The target is an antibiotic biosynthesis monooxygenase from an Actinomycetota bacterium.

Target sequence: MAYFVFVRFKVRPGTINSFLPELEKAAKSTRTEVGCLQYEYAIDAADENAVILFEKYVDLAAFEVHRSMDYLKSFRSAVSELFDGEPLIIRGAQ

Starting nanobody, numbered sequentially rather than by an antibody scheme: QVQLQESGGGLVQAGESLRLSCAASGGTSSILAMGWFRQAPGKEREFVASIAWESDTTYAMDFVKGRFTISRDNSKNTLYLQMNSLKPEDTAVYYCAANVPLPGSGLPVNNLYWGQGTQVTVSS

A model of the two together, with the target as the first chain:
Amino acid sequence: MAYFVFVRFKVRPGTINSFLPELEKAAKSTRTEVGCLQYEYAIDAADENAVILFEKYVDLAAFEVHRSMDYLKSFRSAVSELFDGEPLIIRGAQ
Amino acid sequence: QVQLQESGGGLVQAGESLRLSCAASGGTSSILAMGWFRQAPGKEREFVASIAWESDTTYAMDFVKGRFTISRDNSKNTLYLQMNSLKPEDTAVYYCAANVPLPGSGLPVNNLYWGQGTQVTVSS
Repeated sequence: MAYFVFVRFKVRPGTINSFLPELEKAAKSTRTEVGCLQYEYAIDAADENAVILFEKYVDLAAFEVHRSMDYLKSFRSAVSELFDGEPLIIRGAQ
Repeated sequence: QVQLQESGGGLVQAGESLRLSCAASGGTSSILAMGWFRQAPGKEREFVASIAWESDTTYAMDFVKGRFTISRDNSKNTLYLQMNSLKPEDTAVYYCAANVPLPGSGLPVNNLYWGQGTQVTVSS
């Protein structure tokens, strides 16, 4: 049963160009996971300091593997000071 | 389309070893990653180990770490799972899987191809 994740990051004004390269680095690594079926992001059309991310995994176990990856820890470490509030995270199974 | 065929399963005693193989054919040049999953009777399928195709980076779940080793041959046509120090709780059908970009979409969307599975039974 596929597992879906939506994330909305909000970053401090003036930091988007520091955030996006780190997200792309994490995205490239994530797309090579055997259980990752989709990983796409874009800047929110209504807010230049927000980034929306859609993730799809073959199942919940594949998402848990993704959460355990060292490059995800590296991503969080690299961008944590750039956040303007906690990211919105929504998850669902189909 | 990628096609996968597992082999190497069987019945073994606890503490023994098995090596599983997965032969990949058809469209293999676009594979992003391959891995092994397993499913015991009455249980959900669970991830075991994977290898990223571009980097050869491997990952294995903690419950098999140090006992199972994932690898592939240099031709990139065969995936292996070396299973050492087998335990009765490793008894399951083992599935090979390949993650491949969905053709013609223009979007970063992938599809997962599965083999038919090979039975591993570990008796005490």

Every structure and effect on binding described here is computed, so take each as a presumably sensible estimate rather than a measurement.

## Position 110

The first variant changes N to H at position 110, in the binder's CDR3. The starting design has no dependable placement on the target, so N110 has no contacts to assign. The change is predicted to be harmless but no help, and the start remains the incumbent. With an imidazole replacing the amide, the placement is still uncertain.

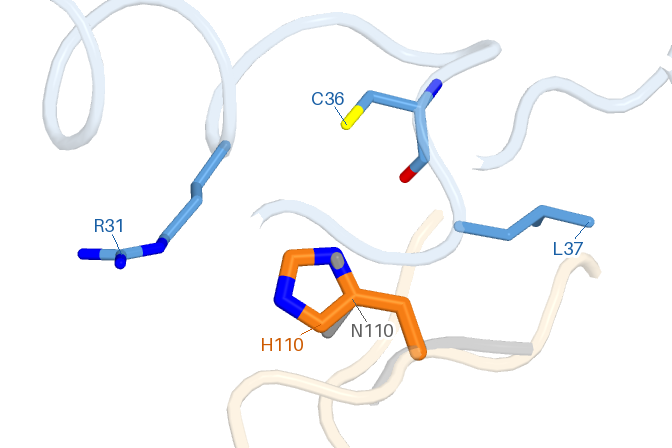
N to H at position 110, with the old side chain gray, the new one orange, and target R31, C36 and L37 blue. Only one of the repeated predictions is pictured each time, with dashes for its possible hydrogen bonds; the text goes by what most predictions agree on, which may be fewer bonds.

## Position 50

Next comes S to Y at position 50, a CDR2 residue with no established partner. The result is a predicted loss, and serine stays. Tyrosine is much bulkier, but without a trustworthy pose we cannot blame a particular clash.

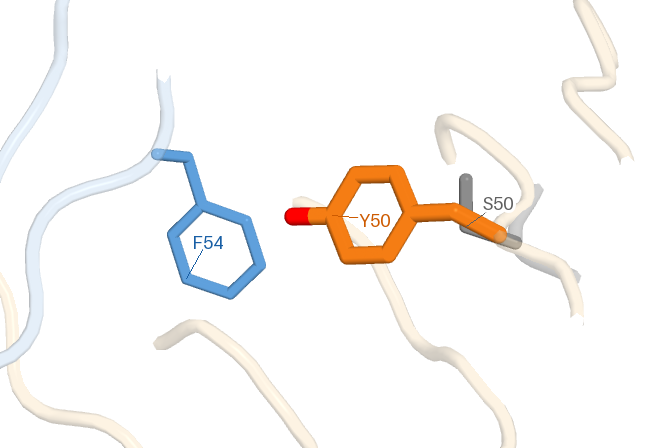
S to Y at position 50 near target F54, with the old binder laid onto the new pose.

## Position 110 again

Changing N to D at position 110 puts a negative charge on a side chain whose partners are unknown. This is predicted to be harmful and is dropped. The shape hardly differs, so charge may matter, though the complex remains too uncertain to say.

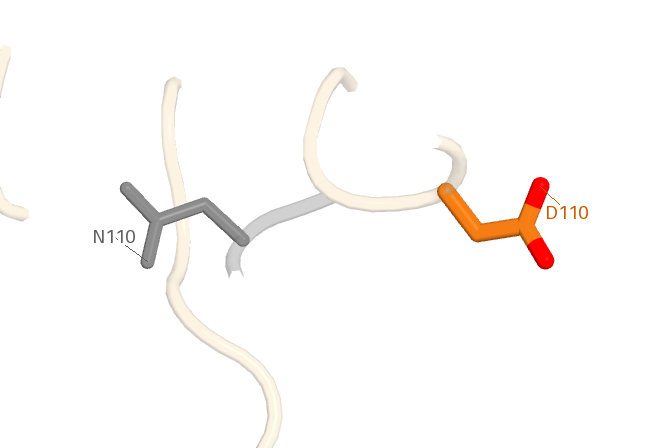
N to D at position 110, with the old binder laid onto the new pose and no target residue close enough to draw.

## Position 59

In CDR2, Y to S at position 59 removes an aromatic ring that has no assignable contacts. A predicted loss follows, so tyrosine is retained. The variant does not settle on the target either, leaving the cause open.

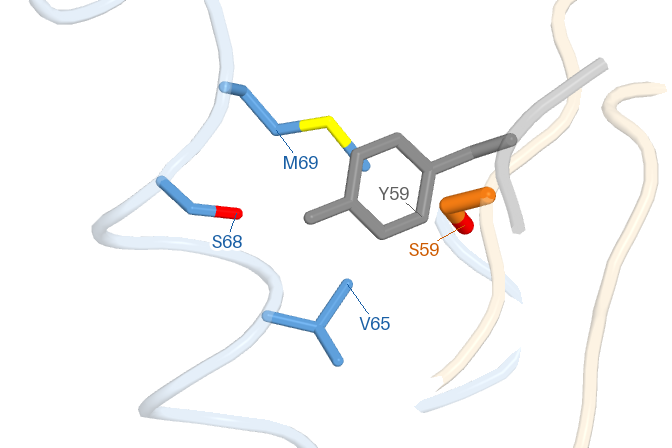
Y to S at position 59, beside target V65, S68 and M69.

## Positions 97, 99 and 112

Three CDR3 residues, none with a reliable partner, change together: A to I at position 97, N to Y at position 99 and L to W at position 112. The set is predicted to be harmful and is discarded. All add bulk, but no convincing pose emerges and their effects cannot be separated.

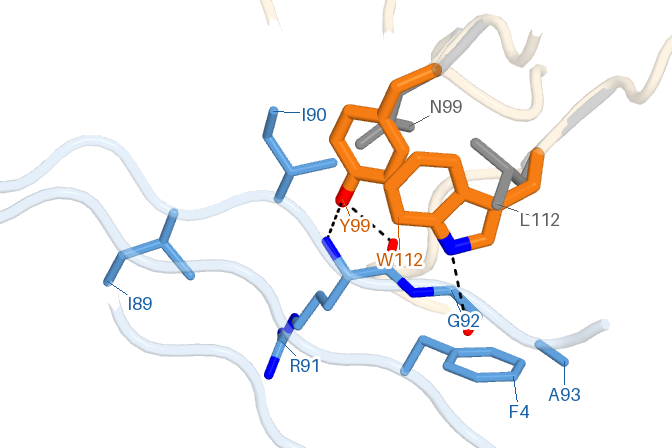
N to Y at position 99 and L to W at position 112 near target F4 and I89 to A93, with the old binder laid onto the new pose.

## Position 34

This variant changes M to W at position 34 of the binder, in CDR1, again with no contacts to go on. It gives a predicted loss, and methionine stays. Docking remains uncertain. This position usually faces a nanobody's core, where tryptophan might fit poorly.

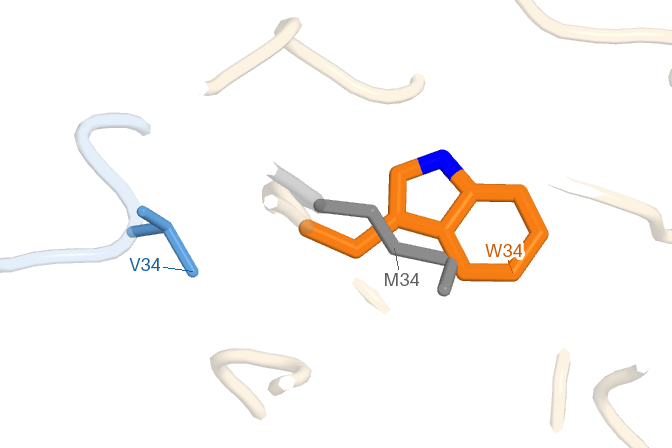
M to W at binder position 34, shown with target V34.

## Position 108

Back in CDR3, P to H at position 108 replaces a proline with no defined partner. This is a predicted gain, and the variant becomes the incumbent.

The binder now has a credible pose. H108 lies against target R31 and E40 and hydrogen-bonds to both, while its backbone also bonds to E40. Histidine can both donate and accept hydrogen bonds, which plausibly suits neighbours of opposite charge. Replacing proline also frees a backbone NH and relaxes the loop, so side chain and main chain may both contribute.

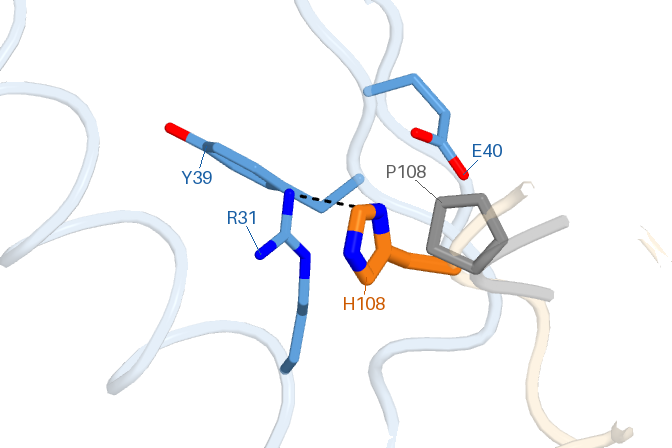
P to H at position 108, with target R31, Y39 and E40.

## Proline at position 59

The change is Y to P at position 59. In the incumbent, this tyrosine rests on target V65 and M69 and hydrogen-bonds to S68. The predicted loss is large, and Y59 is kept. The variant no longer docks convincingly, probably because proline removes the ring covering that hydrophobic patch and may also distort the binder's strand.

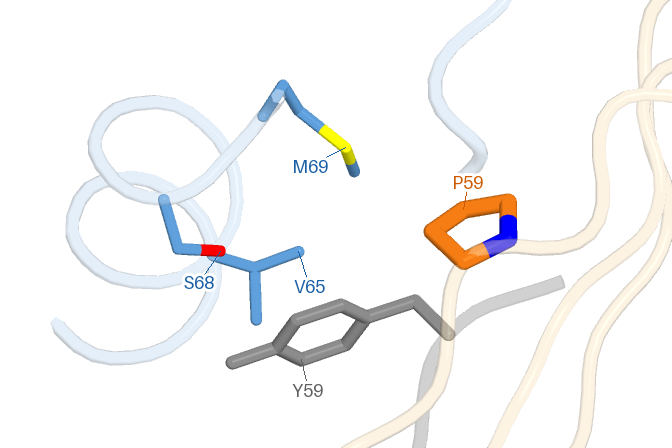
Y to P at position 59, facing target V65, S68 and M69.

## Position 33

In CDR1, A to H at position 33 enlarges a side chain that sits against target V34. This is predicted to be very harmful and is not carried forward. The defined pose disappears, suggesting that the space holding a methyl group cannot take a ring.

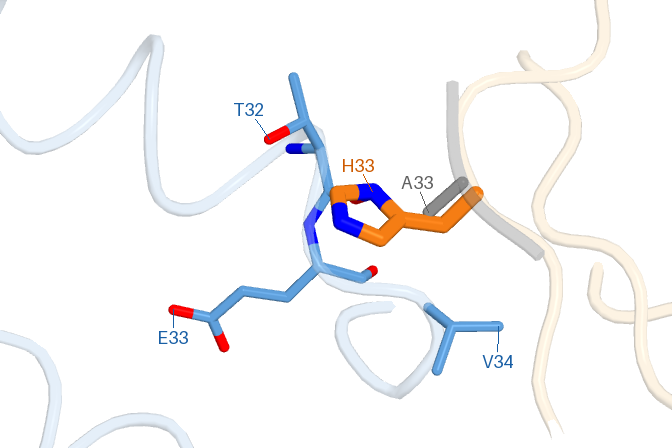
A to H at binder position 33, beside target T32, E33 and V34.

## Serine at position 33

A to S at position 33 adds a hydroxyl at that same contact with target V34. The change is predicted to be helpful and joins the incumbent.

S33 still touches V34 and now hydrogen-bonds to the backbone of target T32 and V34. Elsewhere, binder Y59 loses its bond to target S68, and binder N99 its bond to the V34 backbone. A small polar group seems to suit this exposed main chain, although with bonds both made and broken, the source of the gain is unclear.

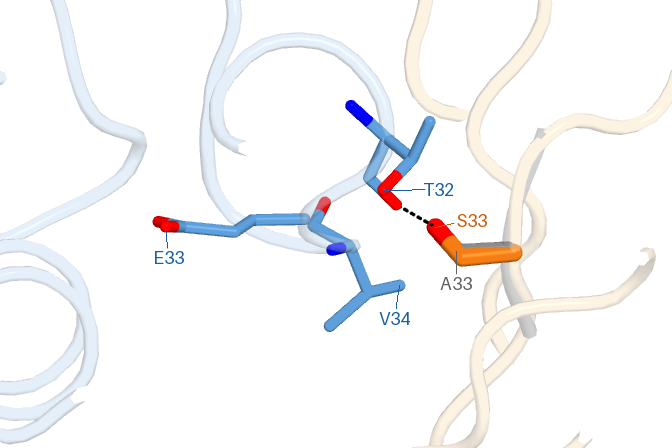
A to S at binder position 33, with target T32, E33 and V34.

## Glycine at position 33

S to G at position 33 removes the side chain that bonds to the backbone of target T32 and V34. Predicted binding is essentially unchanged, so the incumbent keeps serine.

Glycine only grazes those residues, but binder N99 gains a hydrogen bond to the backbone of target R31, and binder H108 pairs main chain to main chain with target Y39. These may compensate. Either way, the serine hydroxyl appears dispensable.

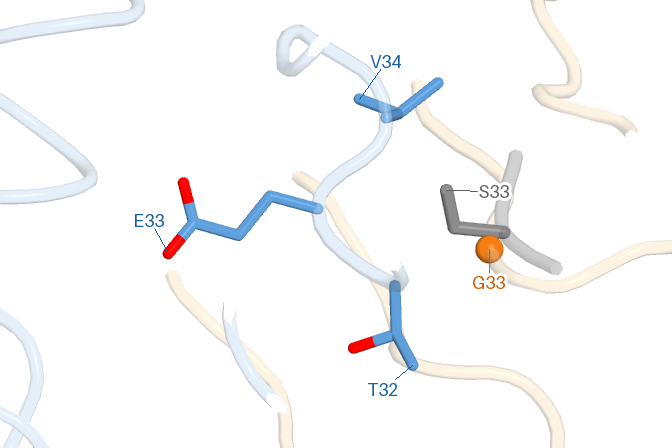
S to G at binder position 33, next to target T32, E33 and V34.

## Positions 102, 105 and 110

This CDR3 variant combines L to I at position 102, S to T at position 105 and N to H at position 110. Neither L102 nor S105 touches the target consistently. N110 hydrogen-bonds to the backbone of target R31 and C36, and both contacts L37 and pairs with its main chain. Together the changes bring a predicted gain, and all three are carried forward.

I102 and T105 still make no lasting contact. H110 keeps the main-chain pairing and lies against target R31 and L37, giving up the other bonds. Binder Y59 and N99 recover their bonds to target S68 and the V34 backbone. The histidine's broader packing is a tempting explanation, but that change was neutral alone in the starting design and is not isolated here.

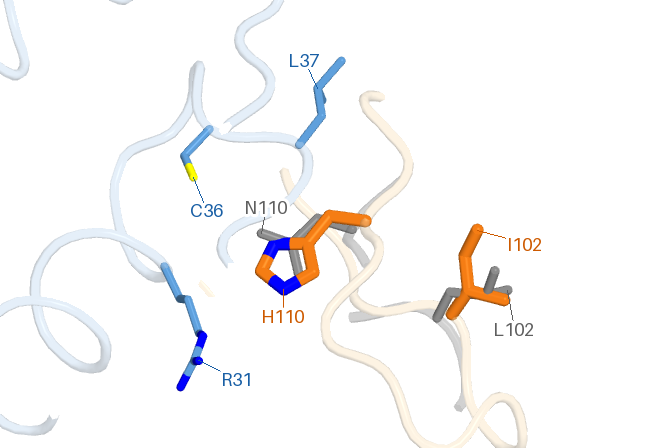
N to H at position 110 and L to I at position 102, with target R31, C36 and L37.

## Position 99

N to L at position 99 replaces a CDR3 amide that touches target V34 and hydrogen-bonds to the backbone of E33, V34 and C36. The outcome is a large predicted loss, so asparagine stays. No reliable pose survives. Leucine is similar in size but its side chain cannot hydrogen-bond, which probably leaves the target loop's polar backbone without a partner.

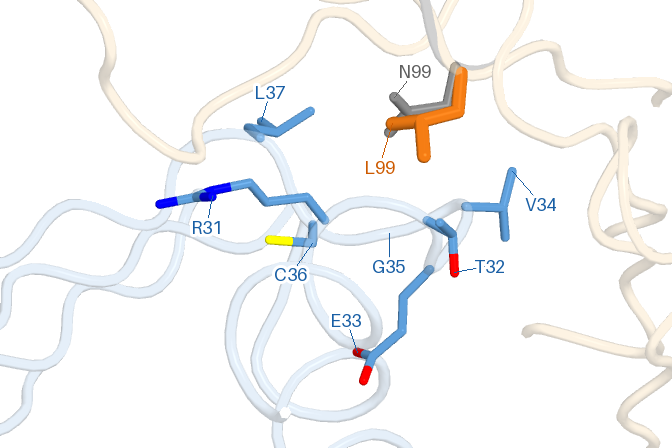
N to L at position 99, with the variant laid onto the earlier pose beside target R31 to L37.

## Position 52

In CDR2, A to V at position 52 extends a side chain that only brushes target T32. This is predicted to be helpful, making a new incumbent.

V52 now packs against target T32, and binder L32 comes into contact with it too, although binder S33 loses its bond to the target's V34 backbone. Valine's extra methyl groups likely fill a small gap beside the threonine.

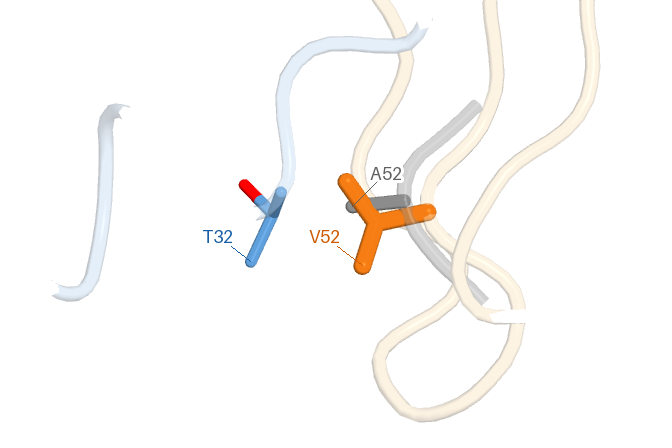
A to V at position 52, beside target T32.

## Alanine at position 59

Y to A at position 59 trims away the ring on target V65 and M69, along with the hydroxyl bonded to S68. A large predicted loss leaves the incumbent in place.

Alanine scarcely reaches V65 and M69. The effect also spreads to CDR3, where L107 loses its contact with target E40 and H108 loses its hydrogen bonds to that residue. The tyrosine may therefore help hold the whole binder at a suitable angle.

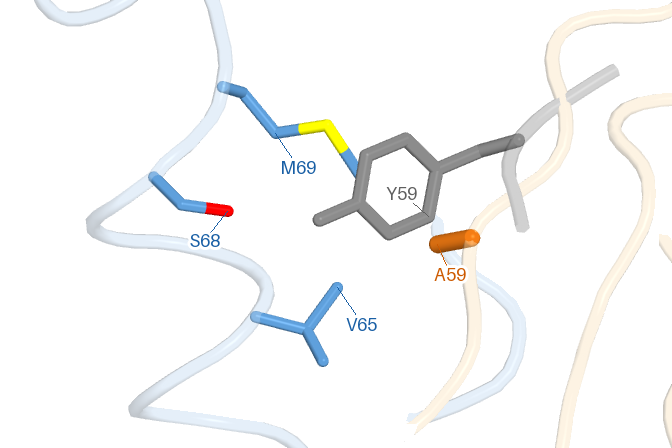
Y to A at position 59, with target V65, S68 and M69.

## Positions 33, 52 and 108

Here the changes are S to Y at position 33, V to K at position 52 and H to F at position 108. Beforehand, S33 meets target T32 and V34, V52 meets T32, and H108 bonds to R31 and E40. The combination is predicted to be very harmful and is rejected.

The binder's placement becomes uncertain. Tyrosine may crowd the target loop, lysine brings charge into a snug contact, and phenylalanine lacks histidine's polar nitrogens. Any of these could contribute.

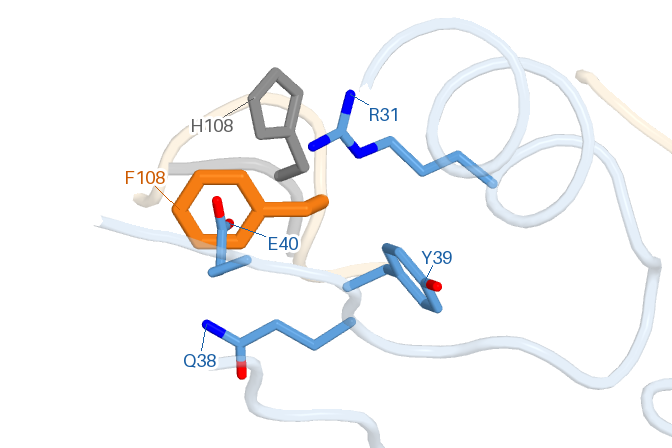
H to F at position 108, with the variant laid onto the earlier pose near target R31, Q38, Y39 and E40.

## Positions 32, 59 and 107

This variant makes L to G at position 32, Y to F at position 59 and L to I at position 107. Binder L32 touches target T32, Y59 engages V65, S68 and M69, and L107 leans on E40. The predicted loss is large, and none is kept.

F59 and I107 preserve the packing partners, but the bond to S68 is gone and G32 makes no consistent contact. An earlier variant improved while losing the S68 bond, so the missing leucine or a looser CDR1 deserves suspicion too. No single change can be blamed.

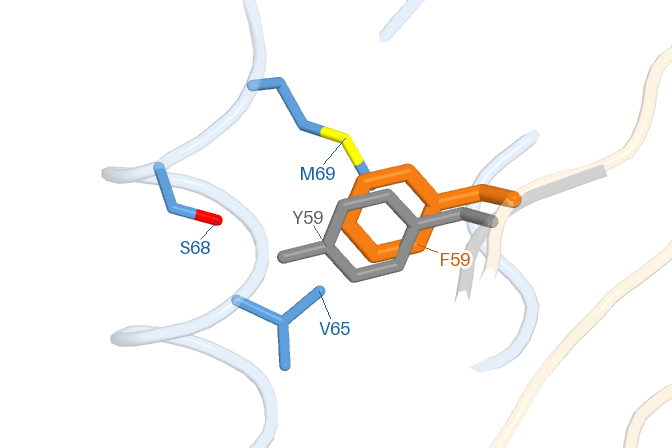
Y to F at position 59, against target V65, S68 and M69.

## Leucine at position 52

V to L at position 52 lengthens the side chain resting on target T32. It is predicted to be strongly harmful, and valine stays.

Leucine still contacts T32, and binder S33 even regains its bond to the target's V34 backbone, so the contacts do not explain the result. Since valine outperforms both alanine and leucine, a narrow preference for size and shape is a reasonable guess.

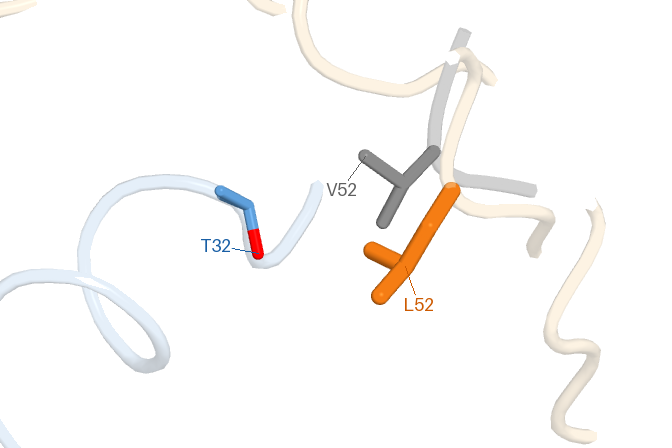
V to L at position 52, next to target T32.

## Position 35

In CDR1, G to E at position 35 adds a charged side chain where the binder only skims target V34. This brings a large predicted loss, and glycine is retained. The variant has no dependable pose, plausibly because glutamate needs both room and water, and would find little of either beside that valine.

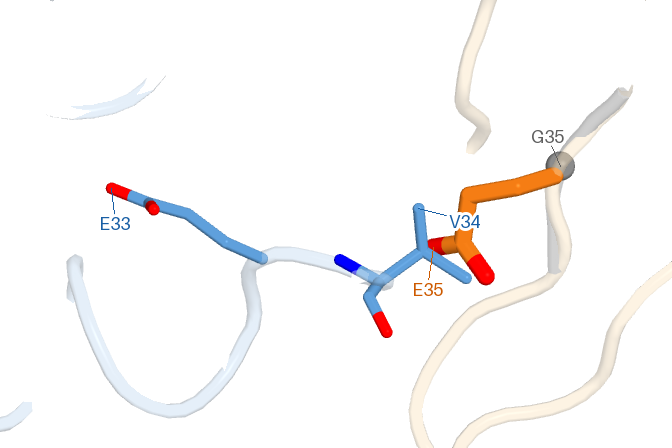
G to E at binder position 35, with the variant laid onto the earlier pose near target E33 and V34.

## The resulting design

The best design overall is the incumbent formed by A to V at position 52. It carries S33, V52, I102, T105, H108 and H110, and shows a large predicted gain over the start, with a confidently modelled interface.

Its sequence: QVQLQESGGGLVQAGESLRLSCAASGGTSSILSMGWFRQAPGKEREFVASIVWESDTTYAMDFVKGRFTISRDNSKNTLYLQMNSLKPEDTAVYYCAANVPIPGTGLHVHNLYWGQGTQVTVSS

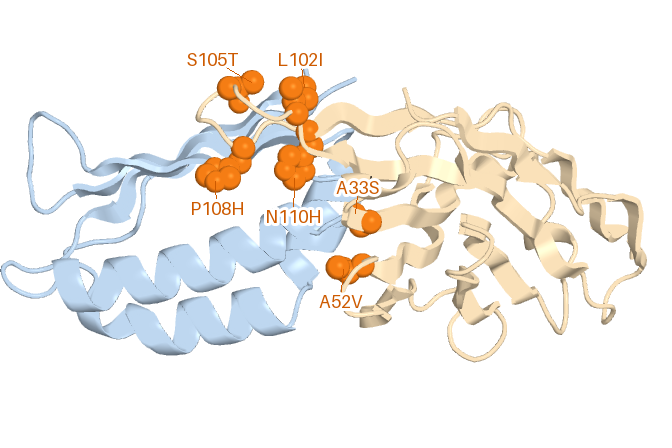
The whole final complex, with the target pale blue, the binder pale orange and side chains that differ from the start as orange spheres.

## What this target wants

The predictions favor a binder that surrounds target V34 while satisfying the nearby backbone. Binder F37, F47, S50 and L112 pack around that valine, and N99 supplies an amide for the loop's main chain. Small residues are preferred alongside: serine or glycine at binder position 33, and glycine at 35. Against target T32, the favored arrangement is valine at position 52, accompanied by L32.

In CDR3, the predictions favor histidine at 108 to bridge target R31 and E40, with L107 on E40, V109 on Q38 and H110 pairing with the backbone of L37. Tyrosine is preferred at binder position 59, covering target V65 and M69 and reaching S68. Binder R45 adds a modelled salt bridge to target D59, though no variant tests it.

The changes to avoid, on these predictions, are bulk at binder position 33, glutamate at 35, leucine at 52, removal of the ring at 59, and a hydrophobic replacement for the amide at 99.